# Review of nanobody substitutions against a DUF7508 domain-containing protein

The target was a bacterial DUF7508 domain-containing protein: MGKMSKKLRATDSNVEKVPNTSGVYILNRGDKSKYVGSAGAGNLQNRIEQQLDEKRGITSFQYRKTGSEKEARALEKKYRDRINPEQKRI

The starting nanobody, numbered sequentially along its chain: EVQLVESGGGLVQPGGSLRLSCAASDYTGKIYNMGWYRQAPGKGREFVAAISRYGSTSYADSVKGRFTISRDNSKNTVYLQMNSLRAEDTAVYYCAAFVYGSSGYEYWGQGTQVTVSS

Structure prediction before any mutation:
Amino acid sequence: MGKMSKKLRATDSNVEKVPNTSGVYILNRGDKSKYVGSAGAGNLQNRIEQQLDEKRGITSFQYRKTGSEKEARALEKKYRDRINPEQKRI
Amino acid sequence: EVQLVESGGGLVQPGGSLRLSCAASDYTGKIYNMGWYRQAPGKGREFVAAISRYGSTSYADSVKGRFTISRDNSKNTVYLQMNSLRAEDTAVYYCAAFVYGSSGYEYWGQGTQVTVSS
Repeated sequence: MGKMSKKLRATDSNVEKVPNTSGVYILNRGDKSKYVGSAGAGNLQNRIEQQLDEKRGITSFQYRKTGSEKEARALEKKYRDRINPEQKRI
Repeated sequence: EVQLVESGGGLVQPGGSLRLSCAASDYTGKIYNMGWYRQAPGKGREFVAAISRYGSTSYADSVKGRFTISRDNSKNTVYLQMNSLRAEDTAVYYCAAFVYGSSGYEYWGQGTQVTVSS
């Protein structure tokens, strides 16, 4: 299914290039990965856009498209476990 | 509260065509994405097609090449042109929208029945 993208600056131009499929994403503040999330089919692009609108100080993002929402959720868990992001889920 | 109204469903023979429409109204925020999902009896709701506010489209593998989603930005209306319809396309088709300021809320229409039968 490919691999996680390089860090892309959090700009409208870069969001527009994200495929609108299912997938997993990472949001970064500077050089620290803060949030990991996933999206079902047809929602990867809009979920990233929504997150950038709602969260302050996100400087870049990464994504990896997947063939299904189930695969995206599984990858979300793996990246969250590996990255151990500092944000609270509460 | 966002209201989504679907239309265009009906009964059609195999190989035929239908055009579904979905109009969004009563919204106060940015609509990130609109799309179509379907649910056949006894099955879960499955993704069909979506179009972002940038015009980027996505399709389920089962409908690629047969269905085309489009959007009229001035009306916040999406269309699903369904060609070469097959019996397995029979389902209730739901319009969906994702709206800014709703914390990622999905809004769904009431659904429109599409039946492909001889």

Nothing here was measured; every structure and every effect on binding was predicted.

Candidate 1. Predicted affinity with lysine in place of the binder's Ser58, in CDR2, turned out lower. Neither this candidate nor the starting design could be placed reliably on the target, so no contacts explained the difference. The starting design remained the running best.

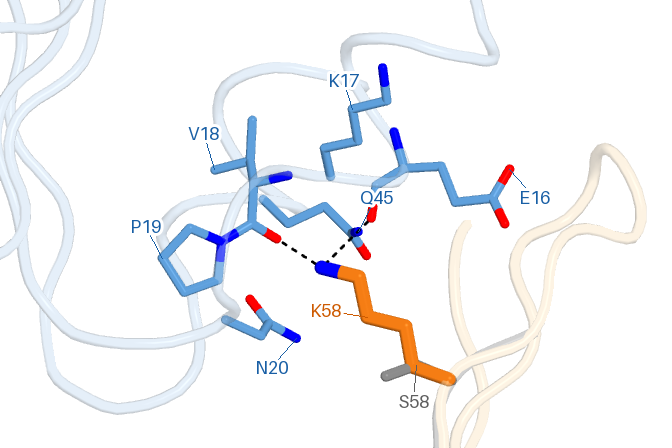
Lysine (orange) in place of Ser58 (gray), with the old binder laid onto the new pose, near the target's Glu16, Asn20 and Gln45 (blue). The close-ups each come from a single predicted structure, whose polar contacts are dashed; the text goes by what most predictions agree on, which may be fewer bonds.

Candidate 2. The variant with aspartate in place of Ser58 and serine in place of Phe98, in CDR3, was predicted to bind more strongly. A well-defined pose emerged. Asp58 lay against the target's loop residues Thr21 and Gly42 and hydrogen-bonded to the Gly42 backbone, while Ser98 only grazed the target's Asn46. Neither substitution could be credited alone, and both were carried forward.

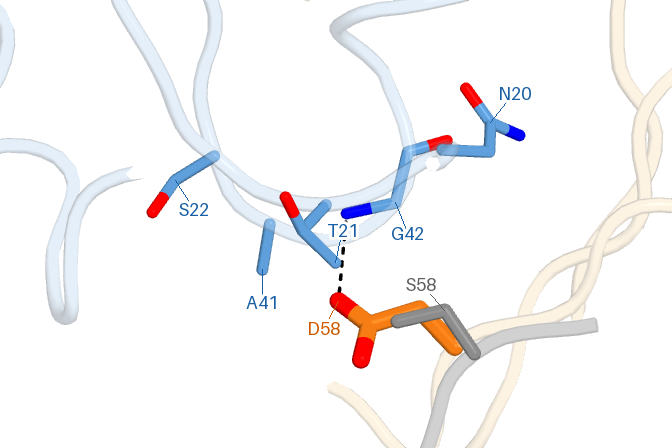
Aspartate in place of Ser58, with the target's Thr21, Ala41 and Gly42.

Candidate 3. With arginine in place of Asn33, in CDR1, and glutamine in place of Asp58, modelled binding was far worse than that of the running best. The binder's Asn33 had hydrogen-bonded to the target's Asn20, Asn43 and Gly42 backbone and rested against Asn46. Both replacements were longer, and either might have disturbed the fit around the target's Gly42. No dependable pose remained, and the pair was dropped.

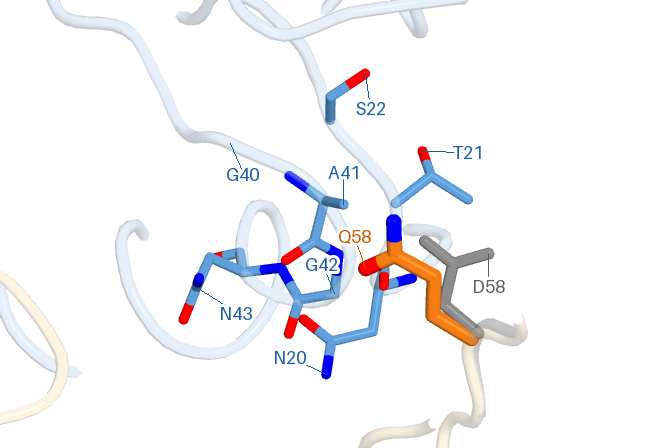
Glutamine in place of Asp58, laid onto the earlier pose, with the target's Thr21, Gly42 and Asn43.

Candidate 4. With histidine in place of Ser52, in CDR2, predicted binding was much weaker than for the running best. The serine had sat against the target's Asn20 and hydrogen-bonded to Gln45. The variant's pose was uncertain, perhaps because a ring could not fit where a small hydroxyl had. Ser52 stayed.

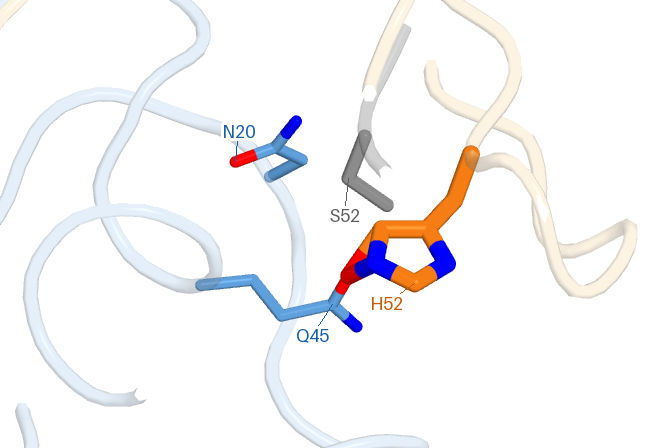
Histidine in place of Ser52, with the target's Asn20 and Gln45.

Candidate 5. With serine in place of Tyr100, in CDR3, the modelled interface was plausibly more stable. Both residues hydrogen-bonded to the target's Gln50 through their backbone, which needed no aromatic ring. The binder's Asn33 also gained a backbone hydrogen bond to the target's Asn46, suggesting that the smaller side chain let the loops settle. This became the running best.

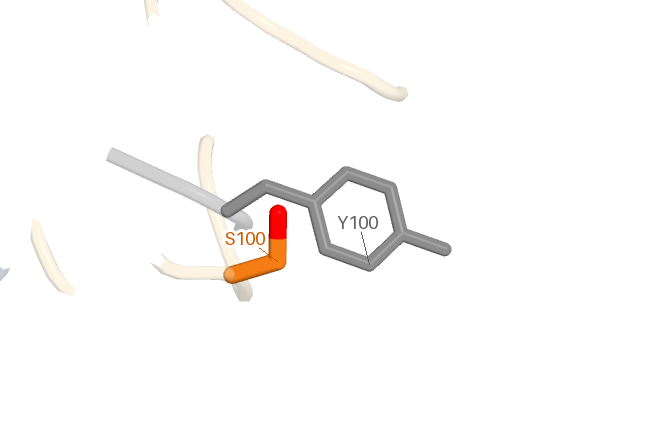
Serine in place of Tyr100, with no target residue close enough to be drawn.

Candidate 6. The variant with aspartate in place of Asn33 and leucine in place of Ser100 behaved in prediction as a severely compromised binder. It had no reliable pose. Aspartate kept the shape of Asn33 but lacked its hydrogen-donating amide, while leucine returned bulk to a position that had bonded through its backbone. Either could have been responsible, and neither was kept.

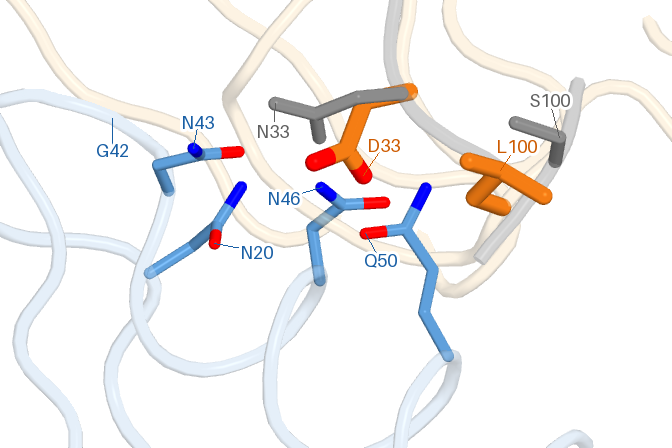
Aspartate in place of Asn33 and leucine in place of Ser100, laid onto the earlier pose, with the target's Asn20, Asn43, Asn46 and Gln50.

Candidate 7. Predicted affinity with serine in place of Arg53, in CDR2, turned out much higher. The arginine had formed a salt bridge with Glu49, on a target helix. Serine hydrogen-bonded to that glutamate instead, and the binder's Lys30, in CDR1, took over the salt bridge. Removing the long arginine probably let Glu49 engage both partners. The substitution was carried forward.

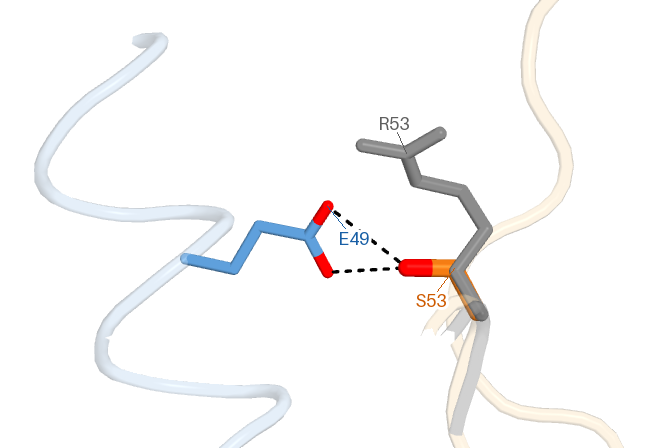
Serine in place of Arg53, with the target's Glu49.

Candidate 8. The variant with methionine in place of Tyr54, in CDR2, was predicted to bind far less strongly. Methionine touched the same helical target residues as tyrosine (Val15, Glu16, Gln45 and Glu49), but the binder's Ser56 lost its hydrogen bond to the target's Gln45. A flexible chain may have supported this patch less well than the flat phenol ring. Tyr54 was retained.

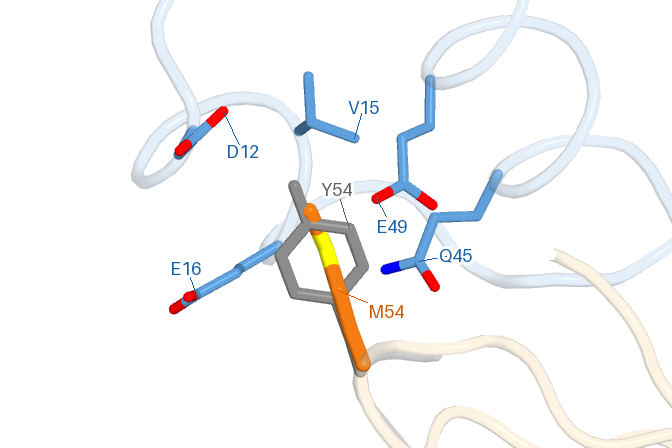
Methionine in place of Tyr54, with the target's Val15, Glu16, Gln45 and Glu49.

Candidate 9. With glycine in place of Asp58 and glutamate in place of Ser98, computed binding was far worse than that of the running best. Ser98 had by then been hydrogen-bonding to the target's Gln50. Glutamate kept that bond, added one to the target's Asn46 and formed a salt bridge with its Arg47, and the binder's Gly101 backbone bonded to the target's Glu54. Gly58, however, only brushed the target's Asn20 and Gly42. Losing the Asp58 contacts may have outweighed the gains, though the effects were not separated. Both substitutions were discarded.

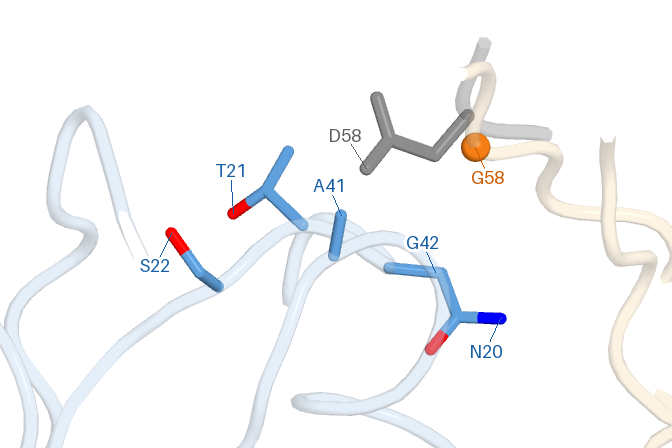
Glycine in place of Asp58, with the target's Asn20, Thr21 and Gly42.

Candidate 10. With histidine in place of Tyr32, in CDR1, predicted binding was much weaker than for the running best. Tyrosine had lain along the target's Glu49, Gln50 and Asp53, hydrogen-bonding to Asp53. Histidine touched and bonded to Glu49 alone, and the binder's Asn33 lost its backbone bond to the target's Asn46. The smaller ring apparently could not span this stretch of helix, and Tyr32 stayed.

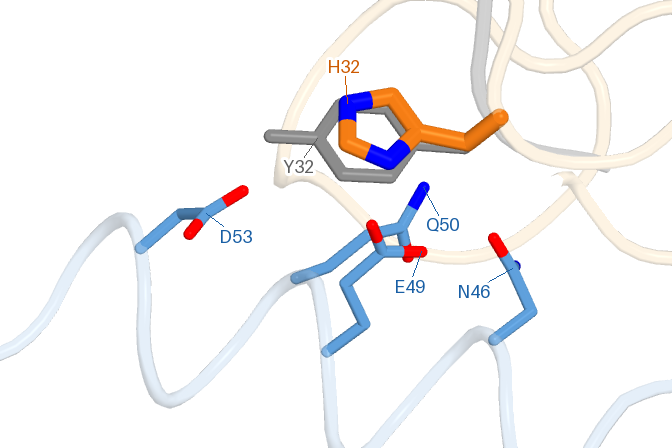
Histidine in place of Tyr32, with the target's Glu49, Gln50 and Asp53.

Candidate 11. With arginine in place of Tyr32, the modelled interface was plausibly far less stable. Arginine formed salt bridges with the target's Glu49 and Asp53. In CDR3, the Gly101 backbone bonded to the target's Gln50 and Ser103 met its Arg47. Yet the binder lost the Asn33 backbone bond to Asn46, the Tyr54 contact with Glu49 and the Ser56 bond to Gln45. Matching charges evidently did not make up for the ring's fit, and the running best was unchanged.

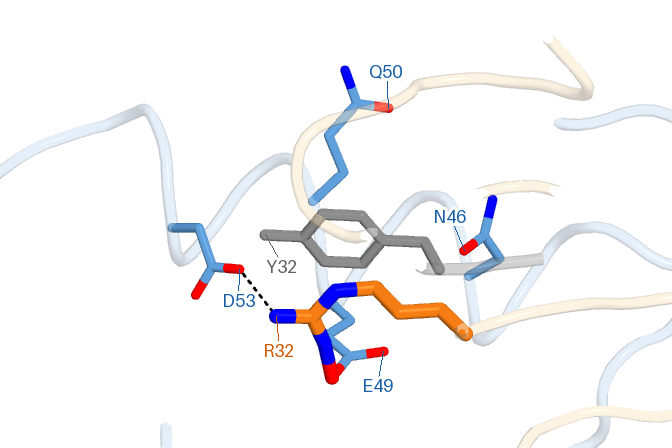
Arginine in place of Tyr32, with the target's Glu49, Gln50 and Asp53.

Candidate 12. The variant with glutamine in place of Asn33 behaved in prediction as a heavily compromised binder. The amide was preserved, but one extra methylene left the binder without a trustworthy pose. The bonds to the target's Asn20, Gly42 and Asn43 therefore seemed to depend on the exact reach of asparagine, which was kept.

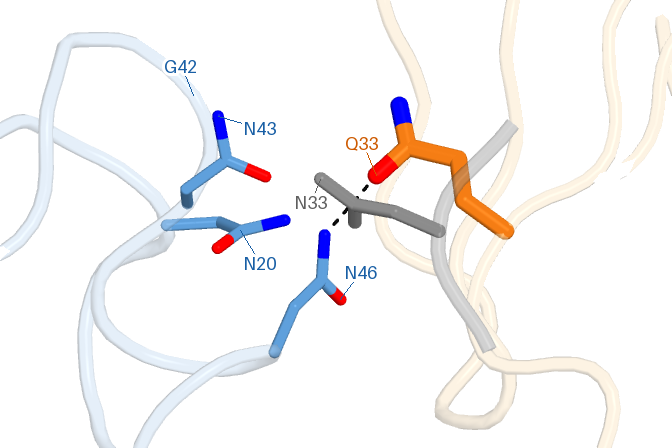
Glutamine in place of Asn33, with the target's Asn20, Gly42, Asn43 and Asn46.

Candidate 13. Predicted affinity with glutamate in place of Tyr54 and lysine in place of Ser102, in CDR3, turned out much lower. No pose was dependable. Glutamate removed the ring and may have been repelled by the target's Glu16 and Glu49. Ser102 had only skimmed the target's Arg47 and Gln50, but a lysine near that arginine could also have been unfavorable. The pair was set aside with its effects unresolved.

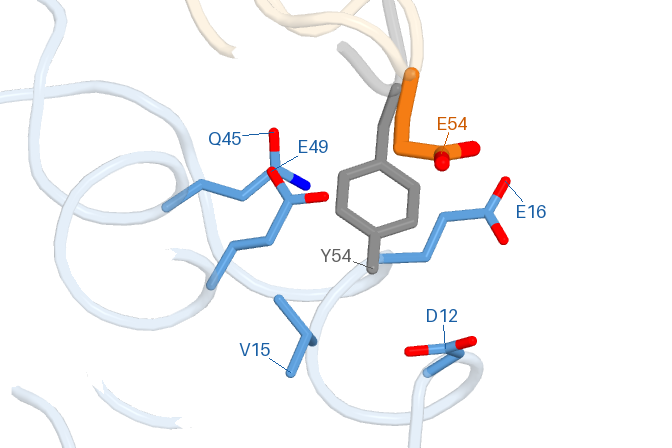
Glutamate in place of Tyr54, laid onto the earlier pose, with the target's Val15, Glu16, Gln45 and Glu49.

Candidate 14. The variant with asparagine in place of Ala50, in CDR2, was predicted to bind far less strongly. The alanine methyl had rested on the target's Gly42, a close approach that probably left no room for a larger polar group. The pose became uncertain, and Ala50 stayed.

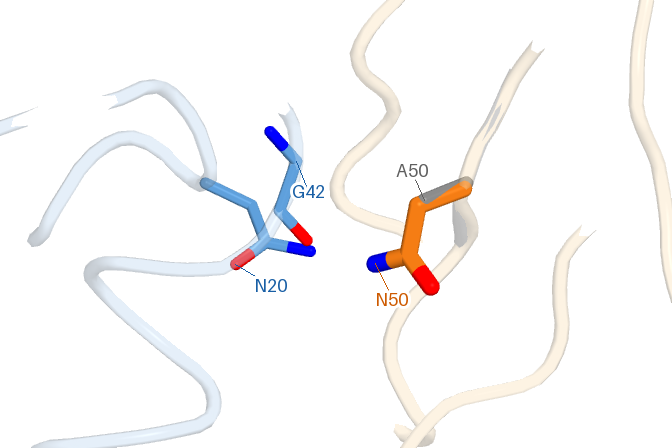
Asparagine in place of Ala50, laid onto the earlier pose, with the target's Asn20 and Gly42.

Candidate 15. With glutamate in place of Asp58, modelled binding was far worse than that of the running best. The charge was the same, yet the binder could no longer be placed reliably. Fitting against the target's Thr21 while bonding to its Gly42 backbone apparently required the shorter side chain, so Asp58 was retained.

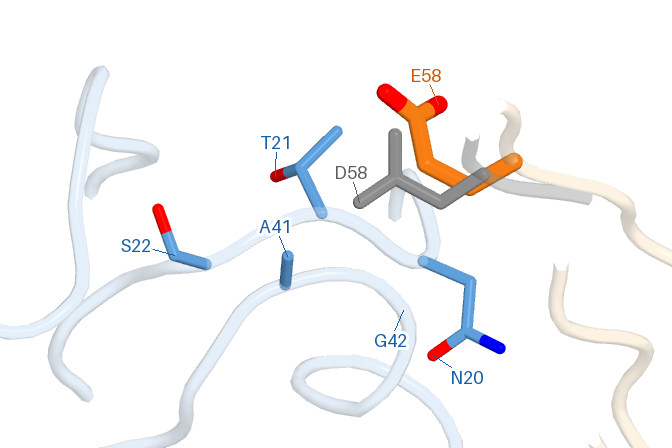
Glutamate in place of Asp58, with the target's Thr21, Ala41 and Gly42.

Candidate 16. With leucine in place of Tyr32 and tryptophan in place of Tyr54, predicted binding was much weaker than for the running best. No clear pose survived. Leucine could not hydrogen-bond to the target's Asp53, and tryptophan may have been too broad for the patch around the target's Val15 and Gln45. Neither could be blamed alone, and both tyrosines stayed.

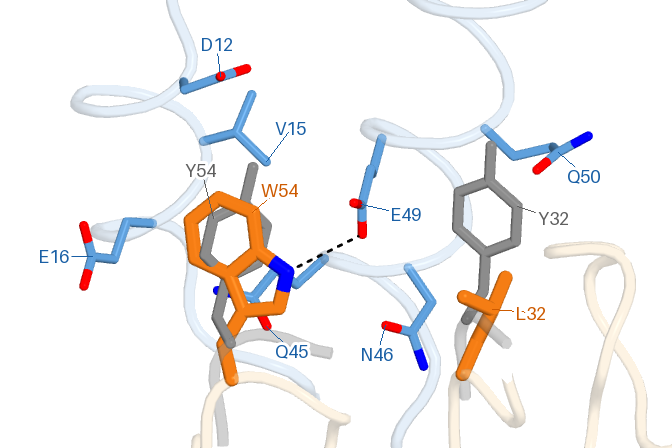
Tryptophan in place of Tyr54 and leucine in place of Tyr32, with the target's Val15, Gln45, Glu49 and Gln50.

Candidate 17. With leucine in place of Ser56, in CDR2, the modelled interface was plausibly far less stable. Leucine still touched the target's Gln45 but could not replace the serine's hydrogen bond to it. Nonpolar contact seemed a poor exchange at this amide, and the substitution was dropped.

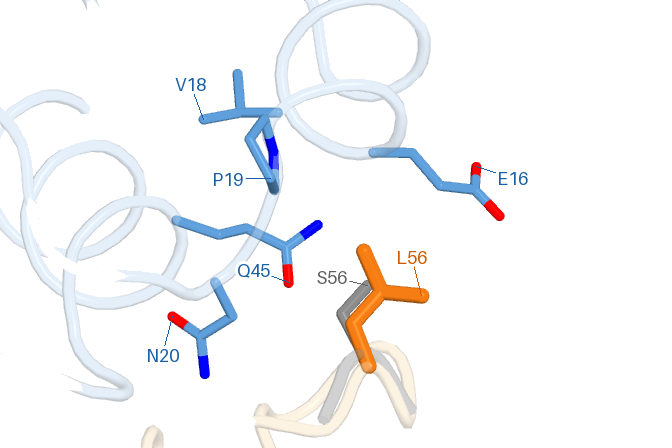
Leucine in place of Ser56, with the target's Val18, Asn20 and Gln45.

Candidate 7 was the best design overall, with a well-defined modelled interface and far better predicted binding than the start. It carried serine in place of Arg53, Phe98 and Tyr100, and aspartate in place of Ser58.

Its sequence was: EVQLVESGGGLVQPGGSLRLSCAASDYTGKIYNMGWYRQAPGKGREFVAAISSYGSTDYADSVKGRFTISRDNSKNTVYLQMNSLRAEDTAVYYCAASVSGSSGYEYWGQGTQVTVSS

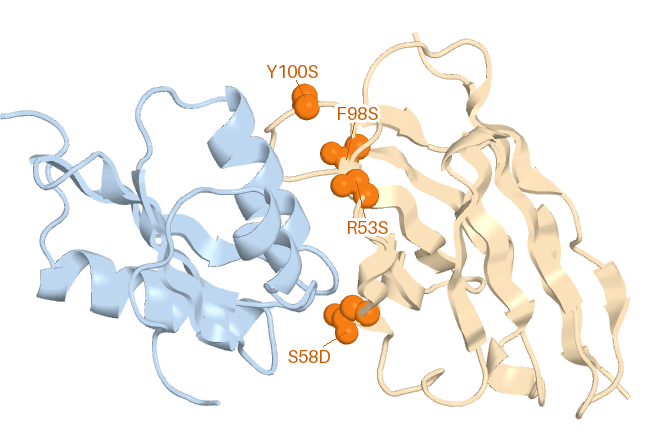
The whole final complex, with the target pale blue, the binder pale orange and the side chains that differ from the start as orange spheres.

At the target's loops around Asn20 and Gly42, the predictions favored short, closely fitted side chains on the binder: the Asn33 amide, the Ala50 methyl and the Asp58 carboxylate. Framework Phe47, which was never varied, also covered the target's Ala41 and Gly42.

Along the target's helices, they favored the binder's Tyr32 and Tyr54 for broad contact, supported by small polar residues. The binder's Ser52 and Ser56 hydrogen-bonded to the target's Gln45, Ser53 and Lys30 shared Glu49, and Ser98 and the Ser100 backbone held Gln50.

The predictions argued against lengthening binder residues 33 or 58 even by one carbon, adding bulk at 50, 52, 53 or 100, losing the hydroxyl at 56, or replacing either tyrosine. Extra salt bridges were no reliable gain when they came at the expense of the existing fit.